A phenylalanine one residue from the C-terminus marked this site on a coiled-coil protein from Legionella. Nearby helices presented leucines and isoleucines, bordered by polar side chains.

Target sequence: MNNMNDVTNLLSSLEPEFNDFHNLIKDMALVDSSYKKEFTYMKVLVNKGKSTPNFTRKINLLINELNHFGEVLDKIAEDDEARESYVKMGLLDKSVALQKRILSKFS

Starting nanobody: QLQLVESGGGLVQAGGSLRLSCTASGSTVASGWFRQGPGKEREFVAVINSSSGNTYYVDSVKGRFTISRDNAKNTLYLQMNSLKSEDTAVYYCAALTGLFHIRFYWGKGTRVTVSS

The two are predicted to dock like this:
Amino acid sequence: MNNMNDVTNLLSSLEPEFNDFHNLIKDMALVDSSYKKEFTYMKVLVNKGKSTPNFTRKINLLINELNHFGEVLDKIAEDDEARESYVKMGLLDKSVALQKRILSKFS
Amino acid sequence: QLQLVESGGGLVQAGGSLRLSCTASGSTVASGWFRQGPGKEREFVAVINSSSGNTYYVDSVKGRFTISRDNAKNTLYLQMNSLKSEDTAVYYCAALTGLFHIRFYWGKGTRVTVSS
């Protein structure tokens, strides 16, 4: 048990995952021109979330961008050419691993 | 697509209690409550992990609100005691799913009004 705010401690424990998420988005933006704009936009918003001091705004930005990321992954999954490129670069496996790490912090 | 349906909102006097419910159409990893007061951003209230039962609360509700879950019914609860006027908000159920990527789902909300 921690003497600080439980939610603040949870968010602080996720800082490495926030950083890895930002870097993953950056790498994803370099693979396929059809998705470059969406990933570039996500990268900007995740970076804003990292620097936002208000806890509620920070968590809401992260939630929105994780949802957006999932939506784009769904589009890629249905786009055979793009999917193969992301698989070859190892980025879909990296995404799964990162998201499992994030989810494990709630267990 | 996961669907979330909230119920239990209403008008209550300060010091009173309400119990909110949220039924999910499928399995979740974690679920919780957010709220949005008049003119404010939506804010985190509480979350519970579906497997472990671990809970997390925003400081302003600790000791007054209790989140719980009935896994057999896919139903999330928020017991709200010692209600204050500042608890007036639309309360949103939220759920996290994910095998391959994280997805957040929101309910439509249930209104809680705390009068003095």
């Amino acid at each position: 048990m921690n003497n600080m705010n439980d939610v603040t401690n949870l968010l602080s424990s996720l800082e490495p995952e926030f950083n890895d998420f930002h870097n993953l988005i950056k790498d994803m933006a370099l693979v396929d021109s059809s998705y470059k704009k969406e990933f570039t936009y996500m990268k900007v918003l995740v970076n804003k979330g990292k620097s936002t001091p208000n806890f509620t705004r920070k968590i809401n930005l992260l939630i929105n961008e994780l949802n957006h990321f999932g939506e784009v992954l769904d589009k890629i999954a249905e786009d055979d050419e793009a999917r193969e490129s992301y698989v070859k670069m190892g980025l879909l496996d990296k995404s799964v691993a990162l998201q499992k790490r994030i989810l494990s912090k709630f267990s | 697509q996961l669907q979330l349906v909230e119920s239990g909102g209403g008008l209550v006097q300060a010091g009173g209690s309400l119990r909110l419910s949220c039924t999910a159409s499928g399995s979740t990893v974690a679920s919780g409550w957010f709220r949005q007061g008049p003119g404010k951003e939506r804010e985190f209230v509480a979350v519970i992990n579906s497997s472990s039962g671990n809970t997390y609360y925003v400081d302003s509700v600790k000791g007054r609100f209790t989140i719980s879950r009935d896994n057999a019914k896919n139903t999330l609860y928020l017991q709200m005691n010692s209600l204050k006027s500042e608890d007036t908000a639309v309360y949103y159920c939220a759920a996290l799913t994910g095998l391959f990527h994280i997805r957040f789902y929101w309910g439509k909300g249930t209104r809680v009004t705390v009068s003095s």

All structures and binding changes were computed predictions, not laboratory measurements. Each variant was made from the template, meaning the best design so far. Mutated residues always belong to the binder, and the residues they touched to the target.

The first variant was Ser52Asn + Ile102Arg + Phe104Val. Ser52 had grazed the target's C-terminus, binder Ile102 had rested on target Gln99, Ile102 and Leu103, and Phe104 on Ile63. With these mutations, the binder was predicted to hold the target less firmly. It could not be placed reliably, perhaps because a charge and a smaller side chain both suited this hydrophobic surface poorly.

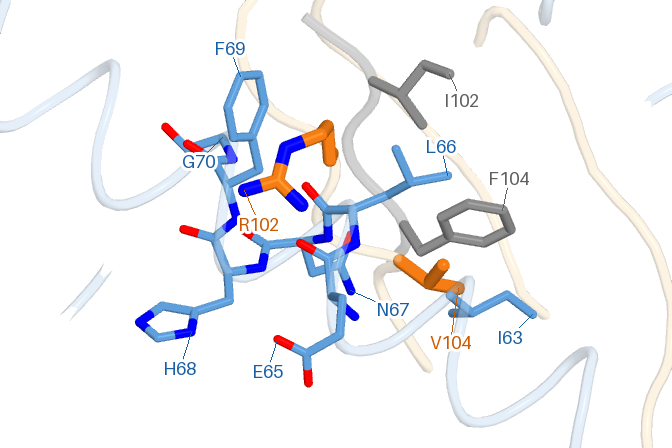
Ile102Arg and Phe104Val, laid onto the template's pose near target Ile63 and Asn67, with old side chains gray, new ones orange and target residues blue. Each close-up shows one of several predicted models, with close polar atoms joined by dashes; the discussion ignores those that don't recur across predictions.

In Tyr56Ala + Phe100Pro + Phe104Trp, the tyrosine had touched Asp6, Phe100 had brushed Val96 and Gln99, and Phe104 had covered Ile63. Predicted binding went up, and this became the template. Trp104 kept the backbone hydrogen bond to Asn67 and reached both Ile63 and Phe106, while Ala56 touched Asn5 and Asp6. The larger ring may have helped by spanning two helices, though its effect was not isolated.

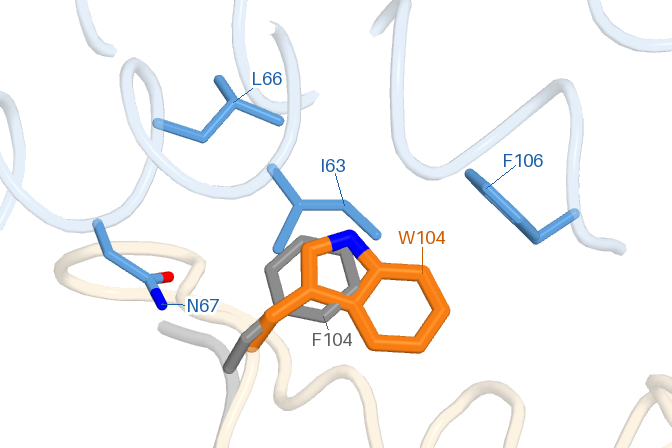
Phe104Trp beside target Ile63, Asn67 and Phe106.

Gly98Asp + Pro100Met + Arg103Ser replaced two residues that skimmed Leu103 and Gln99, and an arginine salt-bridged to Asp74. Recognition was expected to deteriorate sharply. No dependable complex emerged; losing the charge pair and putting a carboxylate near a leucine could both have contributed.

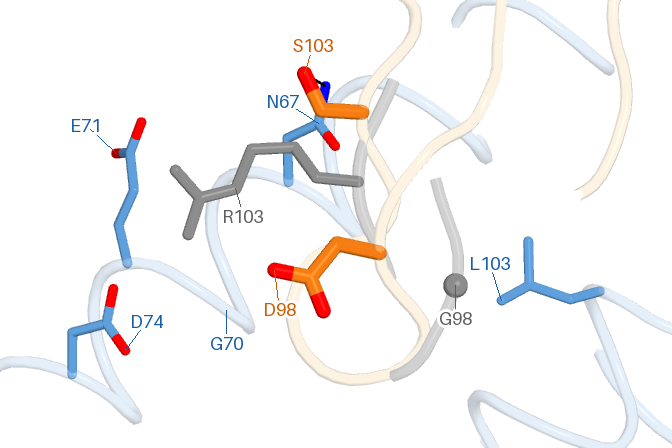
Arg103Ser and Gly98Asp with target Asp74 and Leu103.

Next came Asn49Gln + Ala56Tyr + Leu96Thr. Asn49 had hydrogen-bonded to the backbone of Phe106, Ala56 had met Asn5 and Asp6, and Leu96 had lain against Leu103 and Phe106. In summary, it was a large predicted improvement, and was carried forward. Gln49 bonded to the backbone of Lys105, Tyr56 reached Asp6 and Leu10, and Thr96 had no lasting partner. The added reach at 49 and 56 plausibly outweighed the packing lost at 96.

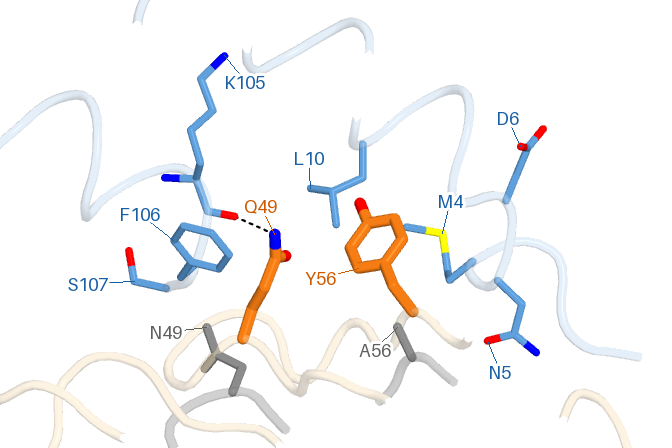
Ala56Tyr and Asn49Gln with target Asp6, Leu10, Lys105 and Phe106.

Ile48Tyr + Tyr56Lys + Arg103Lys changed an isoleucine outside the interface, the ring on Asp6 and Leu10, and the arginine on Asn67 and Asp74. Per the model, it probably impaired recognition severely. The binder shifted, with Tyr48 still unengaged and Lys56 hardly touching the target. Lys103 kept the salt bridge, which suggested that charge there was not enough to offset the missing ring.

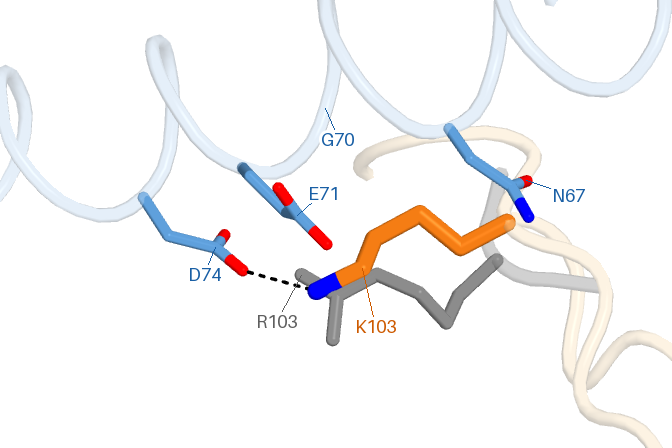
Arg103Lys near target Gly70 and Asp74.

Before Ser51Thr + Asn54Leu + Arg103Trp, Ser51 had touched Ser107, Asn54 had lacked a stable contact, and Arg103 had paired with Asp74. With these mutations, the modelled binder held the target far less firmly. Thr51 and Leu54 made only glancing contacts, and Trp103 leaned on Glu71. The lost salt bridge was a likely cost.

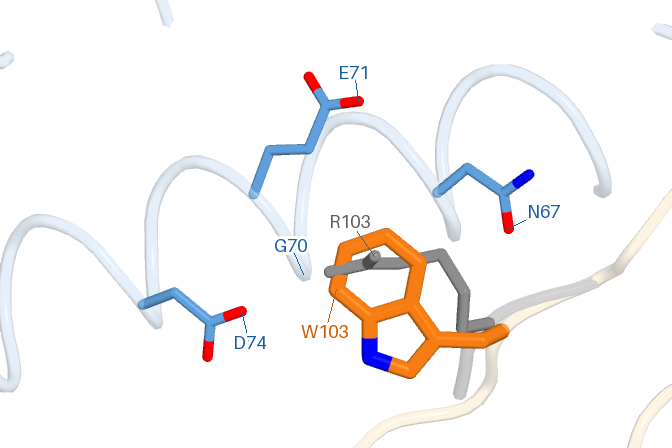
Arg103Trp near target Glu71 and Asp74.

Thr96Tyr + Trp104Ser enlarged an unengaged residue and shrank the one spanning Ile63 and Phe106. Computed binding went down steeply, and the binder's placement became uncertain. Tyrosine may have crowded the interface while serine left hydrophobic surface uncovered.

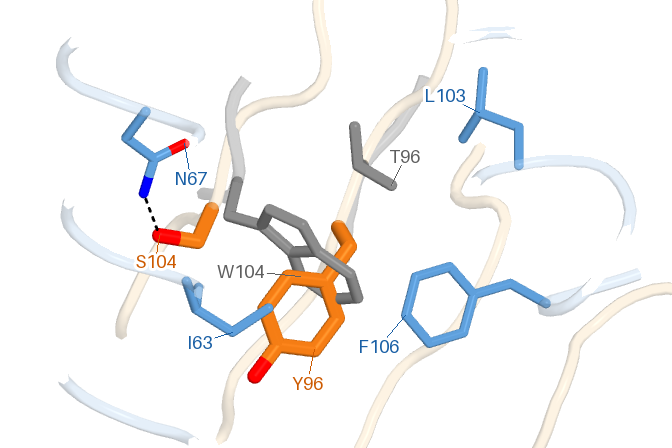
Trp104Ser and Thr96Tyr with target Ile63, Leu103 and Phe106.

In Ser52Asn + Asn54Trp, only the serine had held a steady contact, a hydrogen bond to the backbone of Ser107. Recognition was predicted to deteriorate. Asn52 merely brushed Ser107, and Trp54 grazed Met1 and Asn2, so a hydrogen bond seemed to have been traded for little.

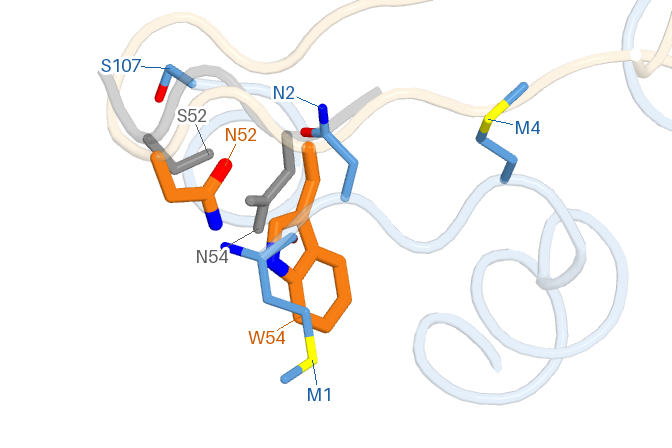
Asn54Trp and Ser52Asn with target Met1, Asn2 and Ser107.

Thr96Leu + Leu99Asp altered two residues without persistent contacts in the template. The computed verdict was an improvement, making this the new template. The restored Leu96 nestled against Leu103 and Phe106, and binder His101 gained a contact with Gln99. Asp99 stayed free, so renewed hydrophobic packing was the likelier explanation, although the mutations were not separated.

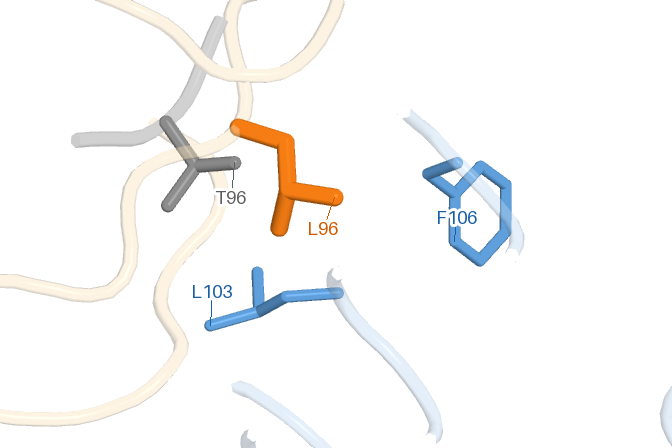
Thr96Leu beside target Leu103 and Phe106.

Tyr56Leu + His101Ser + Arg103Thr followed. Tyr56 had covered Asn5, Asp6, Val7 and Leu10, His101 had touched Leu73 and Gln99, and both His101 and Arg103 had bonded to Asp74. Per the model, recognition was probably much impaired. No trustworthy arrangement was found, possibly because the ring and both partners of Asp74 went at once.

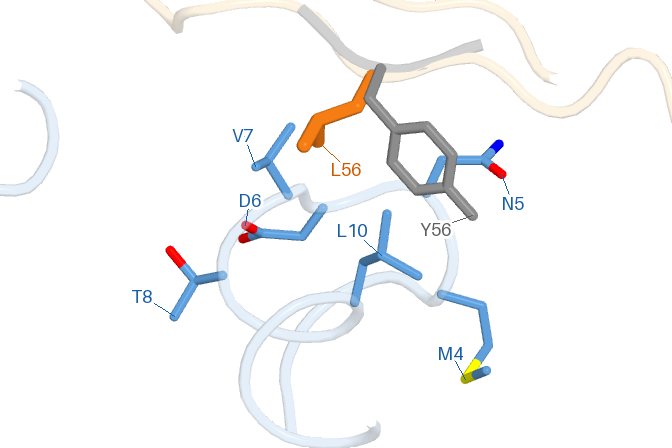
Tyr56Leu, laid onto the template's pose near target Asp6, Val7 and Leu10.

Ser52Gly + Leu96Phe + Ile102Leu involved a serine bonded to Ser107, the leucine on Leu103 and Phe106, and an isoleucine among target Leu66, Gln99, Ile102 and Leu103. The binder was predicted to hold the target much less firmly. Leu102 kept the same partners, Phe96 moved off Leu103 toward target Leu66 and Ile102, and binder positions 51 and 52 lost their backbone bonds to Ser107. Extra bulk or glycine's flexibility may have loosened that grip.

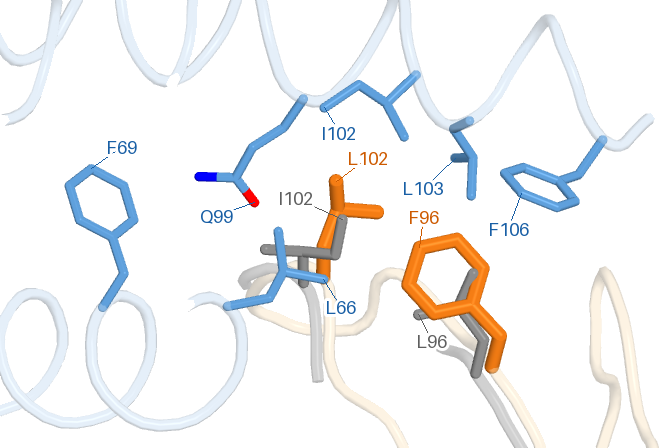
Ile102Leu and Leu96Phe among target Leu66, Ile102, Leu103 and Phe106.

In Ser51Thr + Tyr56Asn, the serine had bonded backbone to backbone with Ser107, and the tyrosine had lain along Asn5, Asp6, Val7 and Leu10. Predicted binding went down markedly. Thr51 touched Ser107 without the bond and Asn56 reached only Val7, apparently weakening the hold on both ends of the target chain.

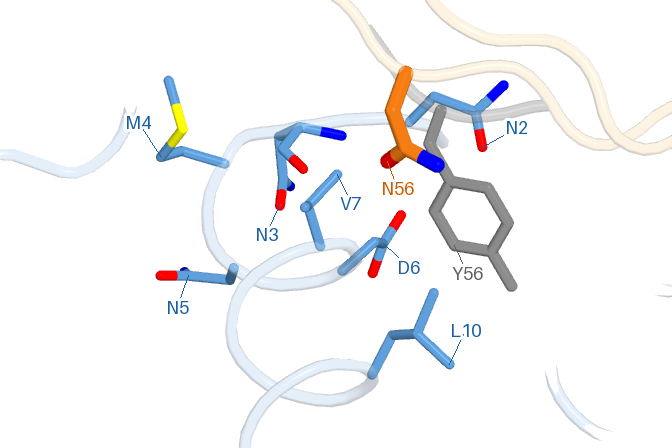
Tyr56Asn near target Asn5, Asp6, Val7 and Leu10.

Tyr56Gly + Gly98Trp + Trp104Ser changed that same tyrosine, a glycine skimming Leu103, and the tryptophan on Ile63. Recognition was expected to deteriorate. Gly56 kept only faint contacts, but Trp98 lay across Gln99, Lys100 and Leu103, and Ser104 hydrogen-bonded to the backbone of Ile63. These gains may have partly offset the loss of two rings.

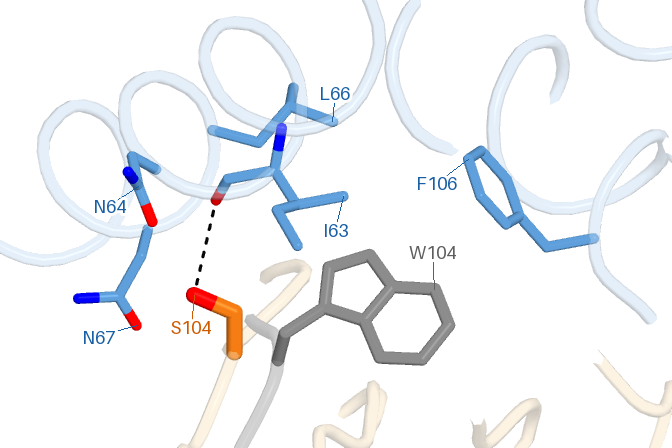
Trp104Ser near target Ile63 and Asn67.

Before Gln49Leu + Ser52Gln + Arg103Asn, Gln49 had bonded to the backbone of Lys105 and Phe106, Ser52 to Ser107, and Arg103 to Asp74. In sum, it was a large predicted setback. Leu49 still touched Phe106, but Gln52 came away and Asn103 only grazed Asn67. The combined loss of polar bonds was the probable cause.

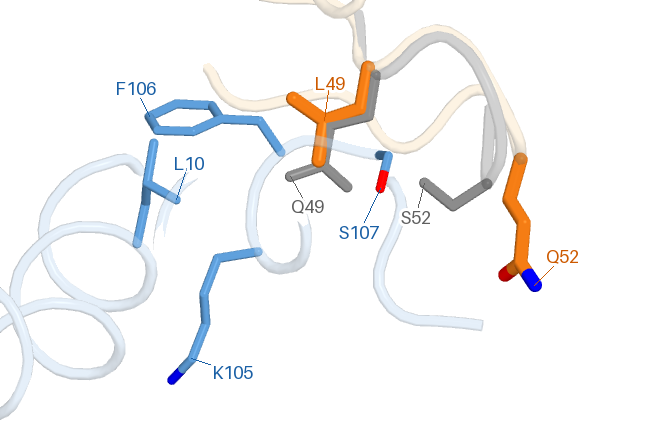
Gln49Leu and Ser52Gln with target Lys105, Phe106 and Ser107.

Gln49Met + Ser51Gln + His101Lys replaced two hydrogen-bonding partners of the target's C-terminal backbone and one of Asp74. Per the model, it probably left recognition intact, and the template was retained. Met49 lay against Leu10, Phe106 and Ser107, Gln51 scarcely reached Ser107, and Lys101 formed a salt bridge with Asp74. New packing and charge pairing may have balanced the lost hydrogen bonds.

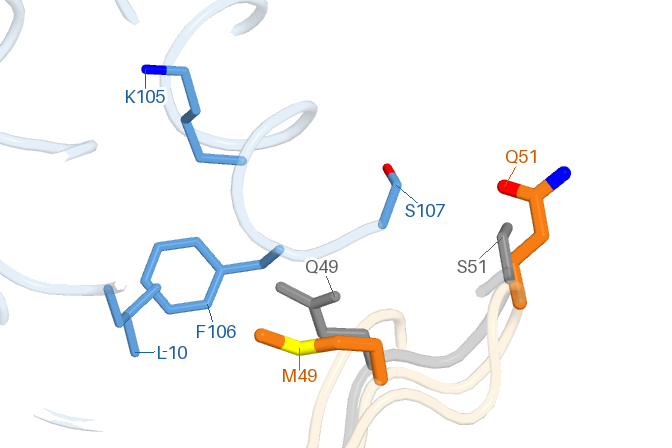
Gln49Met and Ser51Gln with target Leu10, Phe106 and Ser107.

In Val29Phe + Ala30Lys, the valine had sat against Leu103, Phe106 and Ser107, and the alanine had brushed Phe106. With this pair, the modelled binder held the target less firmly. Neither new residue kept a contact, and binder Gln49 lost Phe106, suggesting too little room for large side chains.

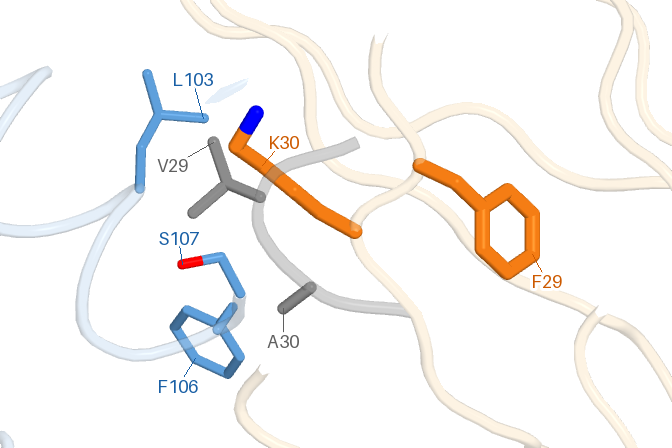
Val29Phe and Ala30Lys near target Leu103, Phe106 and Ser107, with the template laid onto the variant's pose.

Tyr56Leu + Ile102Thr + Trp104Glu altered the residues resting on the target's N-terminal stretch, on the patch around Leu66 and Leu103, and on Ile63. Computed binding went down heavily, leaving no reliable complex to inspect. Polar side chains presumably matched the hydrophobic helices badly, and the missing tyrosine may have added to the cost.

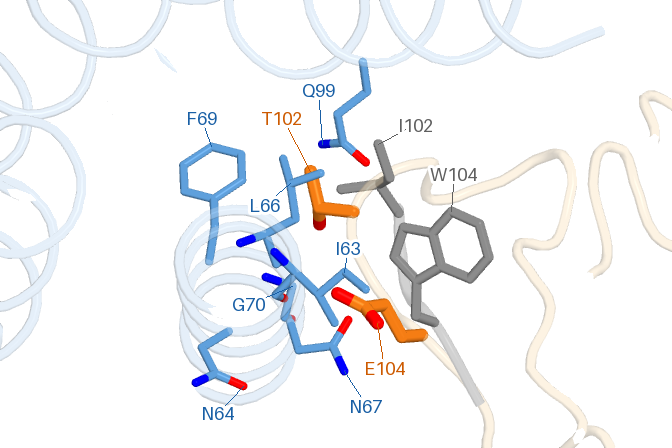
Trp104Glu and Ile102Thr, laid onto the template's pose near target Ile63, Leu66 and Gln99.

The best design was the template produced by Thr96Leu + Leu99Asp. It differed from the start by Asn49Gln + Leu99Asp + Phe100Pro + Phe104Trp and was predicted to bind far better, with a confidently modelled interface.

Final sequence: QLQLVESGGGLVQAGGSLRLSCTASGSTVASGWFRQGPGKEREFVAVIQSSSGNTYYVDSVKGRFTISRDNAKNTLYLQMNSLKSEDTAVYYCAALTGDPHIRWYWGKGTRVTVSS

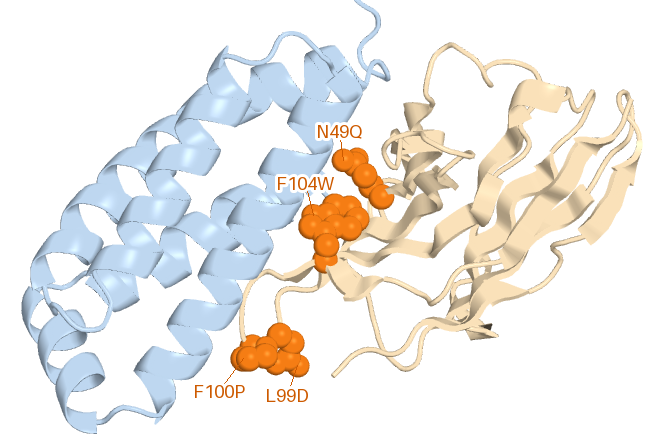
The final complex, with the target pale blue, the binder pale orange and side chains that differ from the start as orange spheres.

The predictions favored a hydrophobic center: binder Val29, Leu96 and Ile102 around target Leu103 and Phe106, and binder Phe34, Trp104 and Trp106 on target Ile63. At the edges they favored Tyr56 along the target's N-terminal stretch, serines at 51 and 52 against target Ser107, Gln49 at the C-terminal backbone, and His101 with Arg103 facing target Asp74. Met49 and Lys101 were tolerated together in one variant. Because mutations always came in groups, these preferences remained inferences, but the predictions argued against bulk at 29 and 30, aromatic rings at 96, polar residues at 102, small or charged ones at 104, and removing the positive charge at 103.